Side-chain preferences of a minibinder against HpaR

A glutamate stood out on the target, the homoprotocatechuate degradation operon regulator HpaR. It projected from a helix at one end of a largely nonpolar patch, with a pair of lysines at the other end. A 71-residue minibinder lay across this surface, using mainly its second and third helices.

Target sequence: MVKRPADSANGSAPAAGPVPRPAARQVPMRDFSRSLPMSLLRAREAVMRQFRPSLREHGLTEQQWRILRALAAIDAVEVTELARTAFLLGPSLSRILRDLEARNLIERKTAKADQRRSMVSISKEGVKLMASVAPTSEAIYAEITRRFGARRLAELQEMLGALELSLAELGSADDTIAEG

Starting binder sequence: SSEAQKAESKALKKELKAILKEVKKMKDDPDLKIIYDFSKKYIKEHKNDNSPHVKEVIRFLIFANKAWSED

The two are predicted to dock like this:
Amino acid sequence: MVKRPADSANGSAPAAGPVPRPAARQVPMRDFSRSLPMSLLRAREAVMRQFRPSLREHGLTEQQWRILRALAAIDAVEVTELARTAFLLGPSLSRILRDLEARNLIERKTAKADQRRSMVSISKEGVKLMASVAPTSEAIYAEITRRFGARRLAELQEMLGALELSLAELGSADDTIAEG
Amino acid sequence: SSEAQKAESKALKKELKAILKEVKKMKDDPDLKIIYDFSKKYIKEHKNDNSPHVKEVIRFLIFANKAWSED
């Protein structure tokens, strides 16, 4: 059997199946950089690139910032739940928590009433660090908003939420799509 | 929808305002003063802004002011 990416007879039709191949005829396959996952990845990178220098000035990686943000939303949490909430694998989270603890930005405690639980919470120093980043972070958000347009940004965020909601309902017996 | 989003945003801003009244007497702490002043300015500048971003910032400010006031 020969692995050929595209069928020569189908150069114009967007039929199910063909993948692009080097051919004399241009097949209108979806541009890799314009696929939905890649579009989201590129948009996310464009946004995060604006914040990364500020985080670096405070000695923070994006993953460390994500953990601190998660802990600020939840007073205290078990390590296993934090990994799930922050979308991090256990080994990565362990390394991040060690680094943050060494900087006194988080605290680990075993509850005296239940010594079988290990809890993590943000420290006052962690809250102070987050508060020191906030003015710069808000200035960056304001500039993004000004350049892209406040109305356009609101519409974009609404559509991203609608997409998430629609996909969360995928697989139910009734695949009803909520109108936004 | 839009009314639910405005109601949620209004509730968050009301909660932050209440916390700011409680911590006002403690603002001599230099670190709390920074958080407190930013919080007051932020609510004023975003009085009519109900966007998801502003709500997230308000939630953080509620947390930050509480964390300092609870010791």

All structures were computer models, and the effects on binding were predicted from their interfaces rather than measured. Each round mutated the baseline, meaning the best binder up to that point.

Round 1. I34Y changed a helix 2 isoleucine that had no stable contact with HpaR. With this mutation, the binder was predicted to grip the target less well. The variant could not be placed reliably, so there were no contacts to explain the loss.

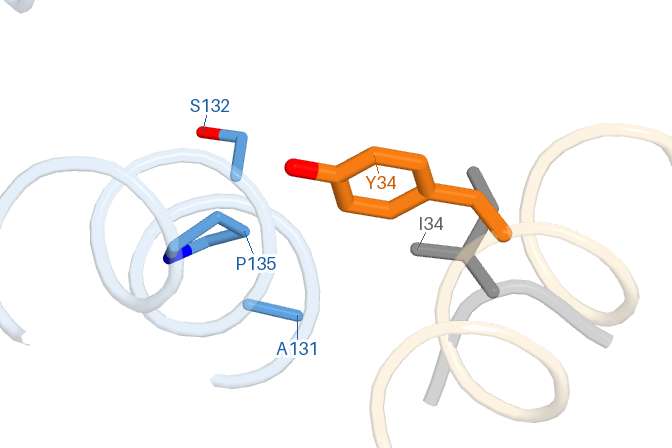
Binder mutation I34Y near target A131, S132 and P135, with the old side chain gray, the new one orange and target residues blue. The close-ups each come from a single predicted structure, whose polar contacts are dashed; the discussion ignores those that don't recur across predictions.

Round 2. V57R replaced a helix 3 valine that rested against the target's glutamate, E138. The variant was a keeper, expected to bind better, and became the baseline. Arginine preserved that packing, formed a salt bridge with E138, and reached target A134 and S137, hydrogen-bonding to the serine. Its length and positive charge probably both suited this acidic spot.

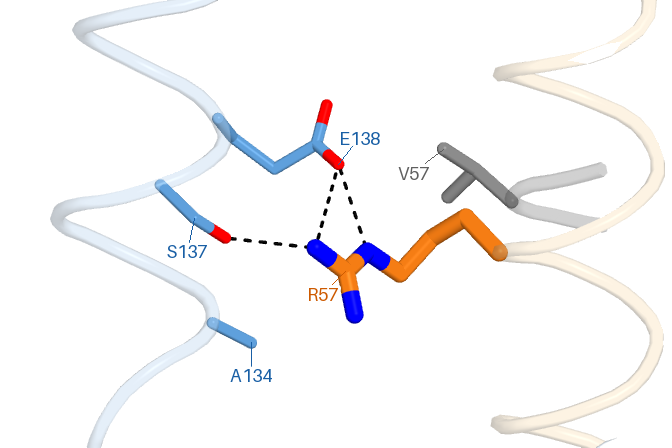
V57R with target A134, S137 and E138.

Round 3. W68L exchanged a tryptophan near the end of helix 3 that leaned on target K128. The prediction was for tighter binding than the baseline, and the mutation was carried forward. Leucine touched target K124 and V127 as well as K128. Binder A67 also gained contact with V127, while binder R57 lost its packing against E138. The smaller, branched side chain seemed to fit better among the valine and the hydrocarbon stems of the lysines.

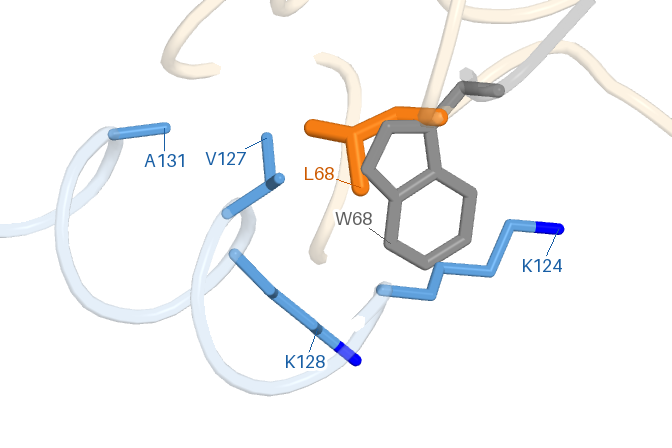
W68L with target K124, V127, K128 and A131.

Round 4. D31H altered a loop aspartate that lay against target K128 and formed a salt bridge with it. The modelled grip was about the same, so D31 stayed. Histidine still touched the lysine, but the salt bridge went, as did the hydrogen bond from binder R57 to target S137. The charge pair may have been worth little, as is common where water competes.

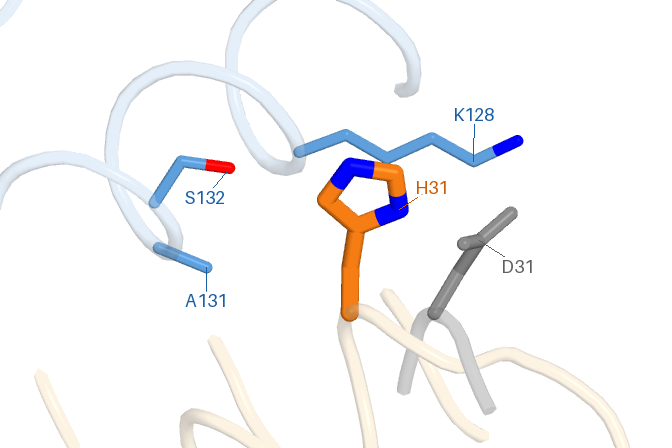
D31H with target K128, A131 and S132.

Round 5. F63Y added a hydroxyl to a helix 3 ring nestled against target A72, I122 and V127. The variant was dropped, with weaker predicted binding. Tyrosine touched the same residues, so the contacts alone did not explain this. Possibly the hydroxyl had to shed water in a nonpolar spot without gaining a partner.

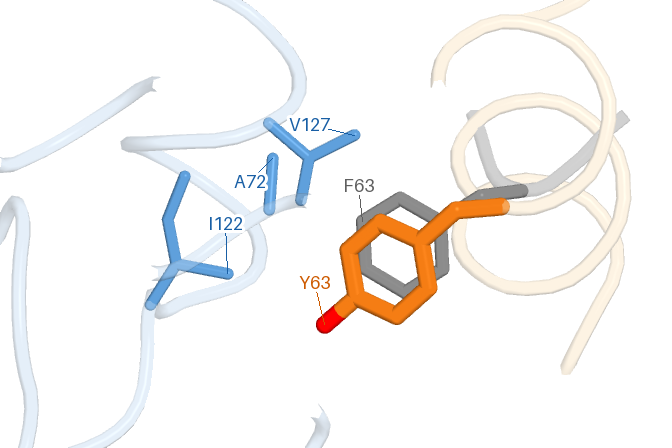
F63Y with target A72, I122 and V127.

Round 6. L68G removed the side chain lying across target K124, V127 and K128. This variant was expected to bind far less tightly than the baseline and was discarded. No dependable binding geometry emerged. Lost nonpolar packing was a plausible cause, and glycine may also have frayed the end of the helix.

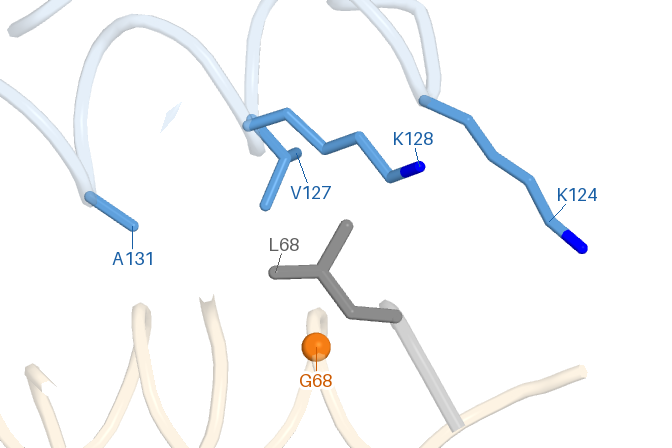
L68G with target K124, V127, K128 and A131.

Round 7. F60W enlarged a helix 3 ring that sat on target A72, M130 and A131. With tryptophan, the computed grip was far worse, and F60 was retained. The new ring kept M130 and A131 but traded A72 for target A134. I suspect it was too bulky to settle where phenylalanine had.

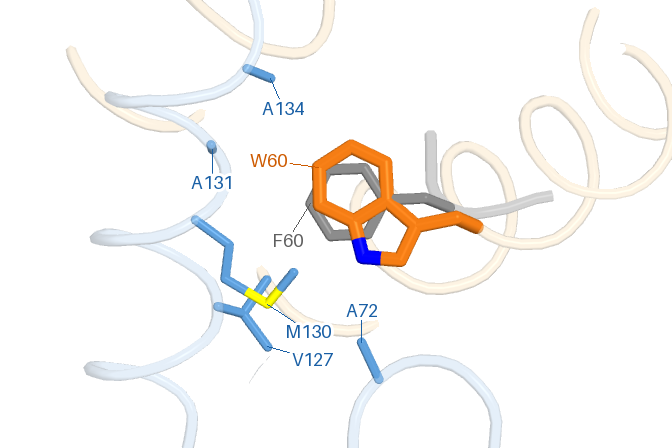
F60W with target A72, V127, M130, A131 and A134.

Round 8. R57G took away the arginine that hydrogen-bonded to target S137 and paired with E138. The variant was rejected, its predicted binding much poorer. Glycine made no lasting contact with HpaR. The loss probably reflected both the missing reach toward E138 and a more flexible helix 3.

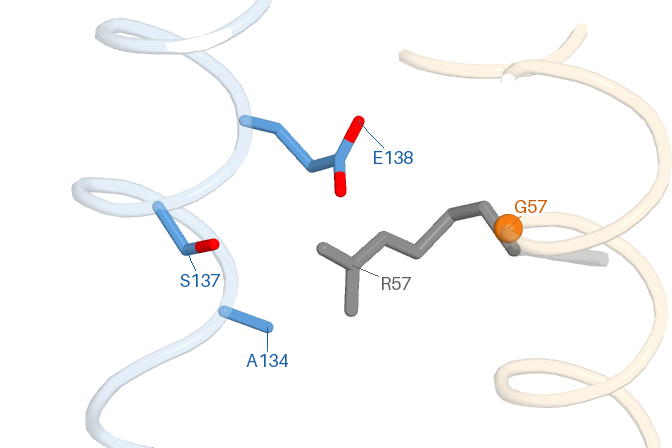
R57G with target A134, S137 and E138.

Round 9. H46Y and F60M came together, changing a helix 2 histidine that grazed target E138 and the ring on target A72, M130 and A131. The pair was predicted to bind far less tightly, and neither was kept. Y46 gained a hydrogen bond to E138, while M60 held only M130. Thinner packing at position 60 could have outweighed the new bond, but the two effects were not separated.

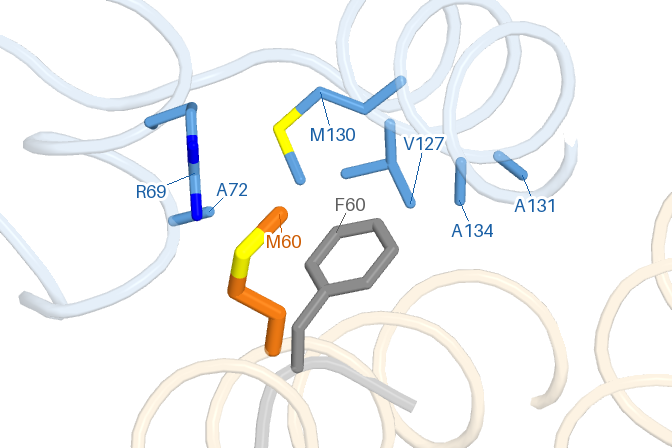
F60M with target residues including A72, M130 and A131.

Round 10. H46N changed only that histidine at the fringe of target E138. With asparagine, the binder gripped less well in the prediction, so H46 remained. N46 had no persistent target contact. Binder R57 regained its packing against E138, but binder A67 lost target V127. That distant change suggested a shift in how the binder sat, though the cause was unclear.

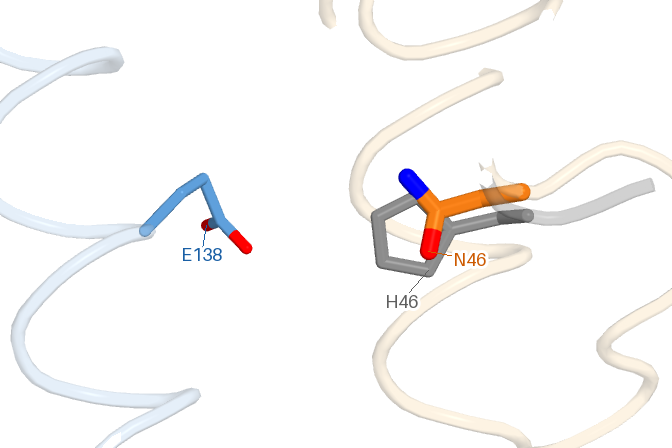
H46N with target E138.

Round 11. R57M and A67K changed two helix 3 residues, the arginine bonded to target S137 and E138 and an alanine touching target V127. This variant was a keeper, computed to bind better, and both mutations entered the baseline. M57 gave up the polar bonds and lay against E138, while K67 reached target K124 as well as V127. Packing by long side chains may have made up for the lost salt bridge, although neither mutation could be credited alone.

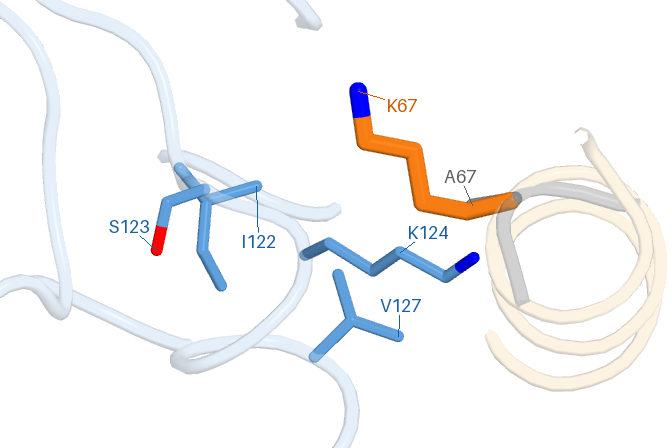
A67K with target I122, S123, K124 and V127.

Round 12. F60T shrank the ring that now rested on target A72 and M130. Predicted binding fell far below the baseline, and the variant was set aside. Threonine only brushed those residues, and binder F63 and L68 lost target V127 and K128, respectively. The phenylalanine apparently helped to seat the rest of helix 3.

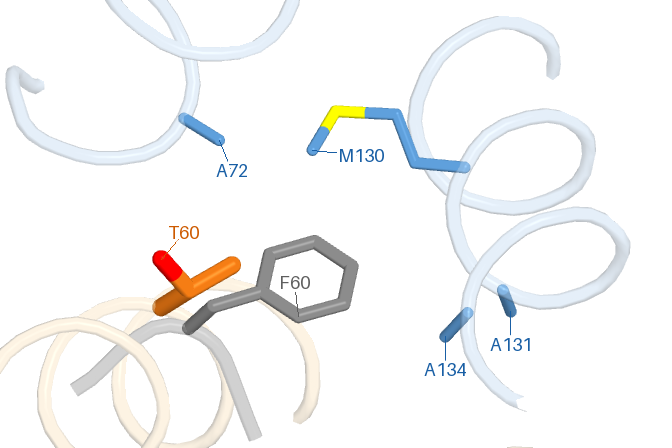
F60T with target A72, M130, A131 and A134.

Round 13. L68I swapped the leucine on target K124, V127 and K128 for its isomer. The expected grip was about the same, and leucine stayed. Isoleucine kept V127 and K128 but let go of K124, suggesting that an aliphatic group of this size mattered more than its exact branching.

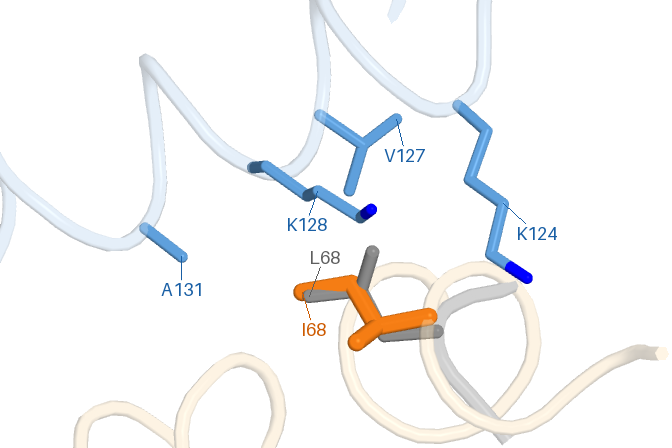
L68I with target K124, V127, K128 and A131.

Round 14. A7K replaced a helix 1 alanine that had no regular contact with HpaR. The variant brought no gain and no loss in predicted binding and was not adopted. Lysine found no partner either, presumably because the position lay away from the interface.

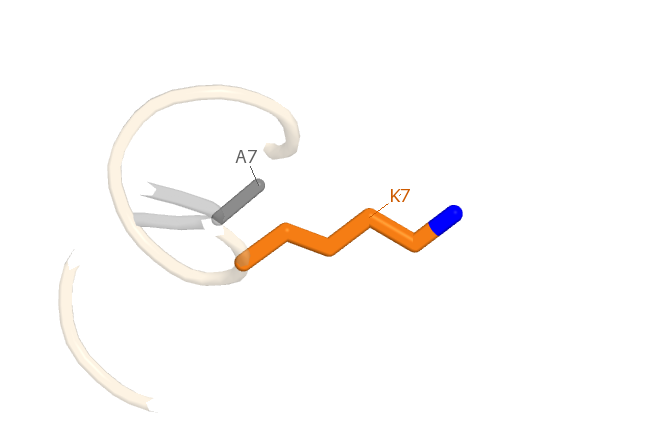
A7K, with no target residue near enough to be drawn.

Round 15. I35R and L68F changed the helix 2 isoleucine on target A131 and the leucine on target K124, V127 and K128. Together they were expected to bind far less tightly, and the baseline stood. The modelled arrangement was too uncertain to assign contacts. A charge against the alanine or a rigid ring at position 68 could each have been responsible.

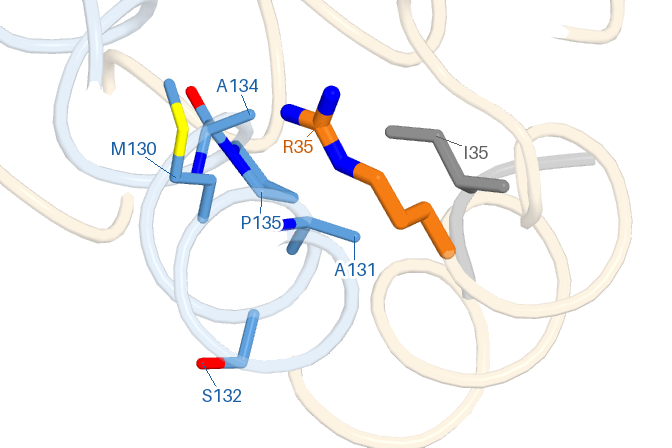
I35R, with the variant laid onto the earlier design's pose, near target M130, A131, S132, A134 and P135.

Round 16. F38V trimmed a helix 2 ring that covered target A134, P135 and E138. With valine, the predicted grip was worse, so F38 was kept. V38 made no sustained contact, and binder I35 lost target A131. On helix 3, F60 picked up A131, while K67 touched target S123 and hydrogen-bonded to the backbone of target I122. Those gains apparently could not replace the packing of helix 2.

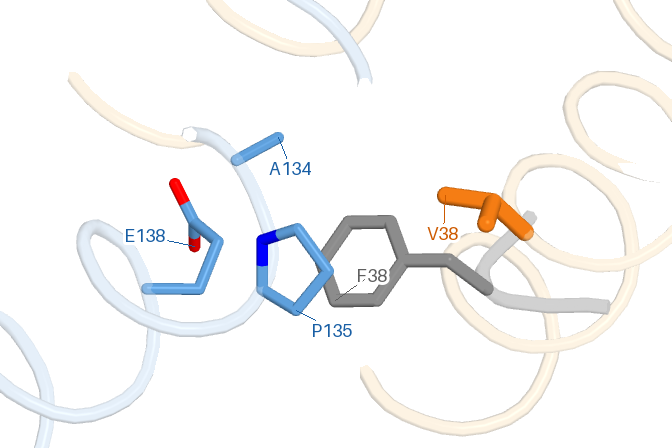
F38V with target A134, P135 and E138.

Round 17. H53W replaced a helix 3 histidine that hydrogen-bonded to target E138 and pressed against both it and target Y141. The variant was dropped, with far weaker computed binding. Its position on HpaR was unresolved, so I could only infer that tryptophan was too large to reproduce the histidine's fit and hydrogen bond.

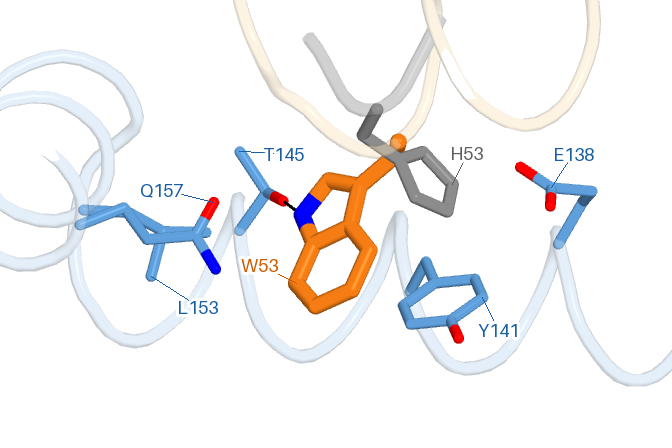
H53W with target E138, Y141, T145, L153 and Q157.

The best design was the baseline from round 11, which carried V57M, A67K and W68L relative to the start. It was predicted to bind far better than the starting binder, and its interface was modelled with confidence.

Final binder sequence: SSEAQKAESKALKKELKAILKEVKKMKDDPDLKIIYDFSKKYIKEHKNDNSPHVKEMIRFLIFANKKLSED

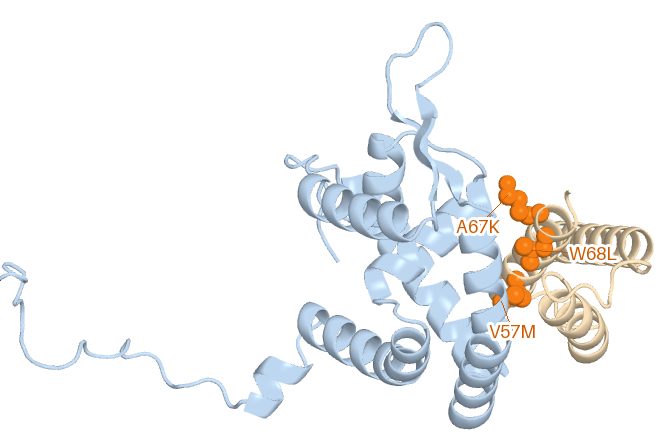
The final complex, with the target pale blue, the binder pale orange and the side chains that differ from the start as orange spheres.

The predictions favored closely fitted nonpolar side chains along binder helix 3: phenylalanine at 60 against target A72 and M130, phenylalanine at 63 against target A72, I122 and V127, and leucine or isoleucine at 68 against target V127 and K128. Around target E138, they favored the binder's F38 ring, a hydrogen-bonding H53 and a long side chain at 57, either arginine or, better still when paired with K67, methionine. Binder Y42 on target E138 and binder I35 on target A131 supported this face, though neither was varied alone. The changes to avoid were glycine at 57 or 68, a larger or much smaller residue at 60, a hydroxyl at 63, tryptophan at 53 or 68 and a short side chain at 38, along with tyrosine at 34 and asparagine at 46 on the margins of the interface.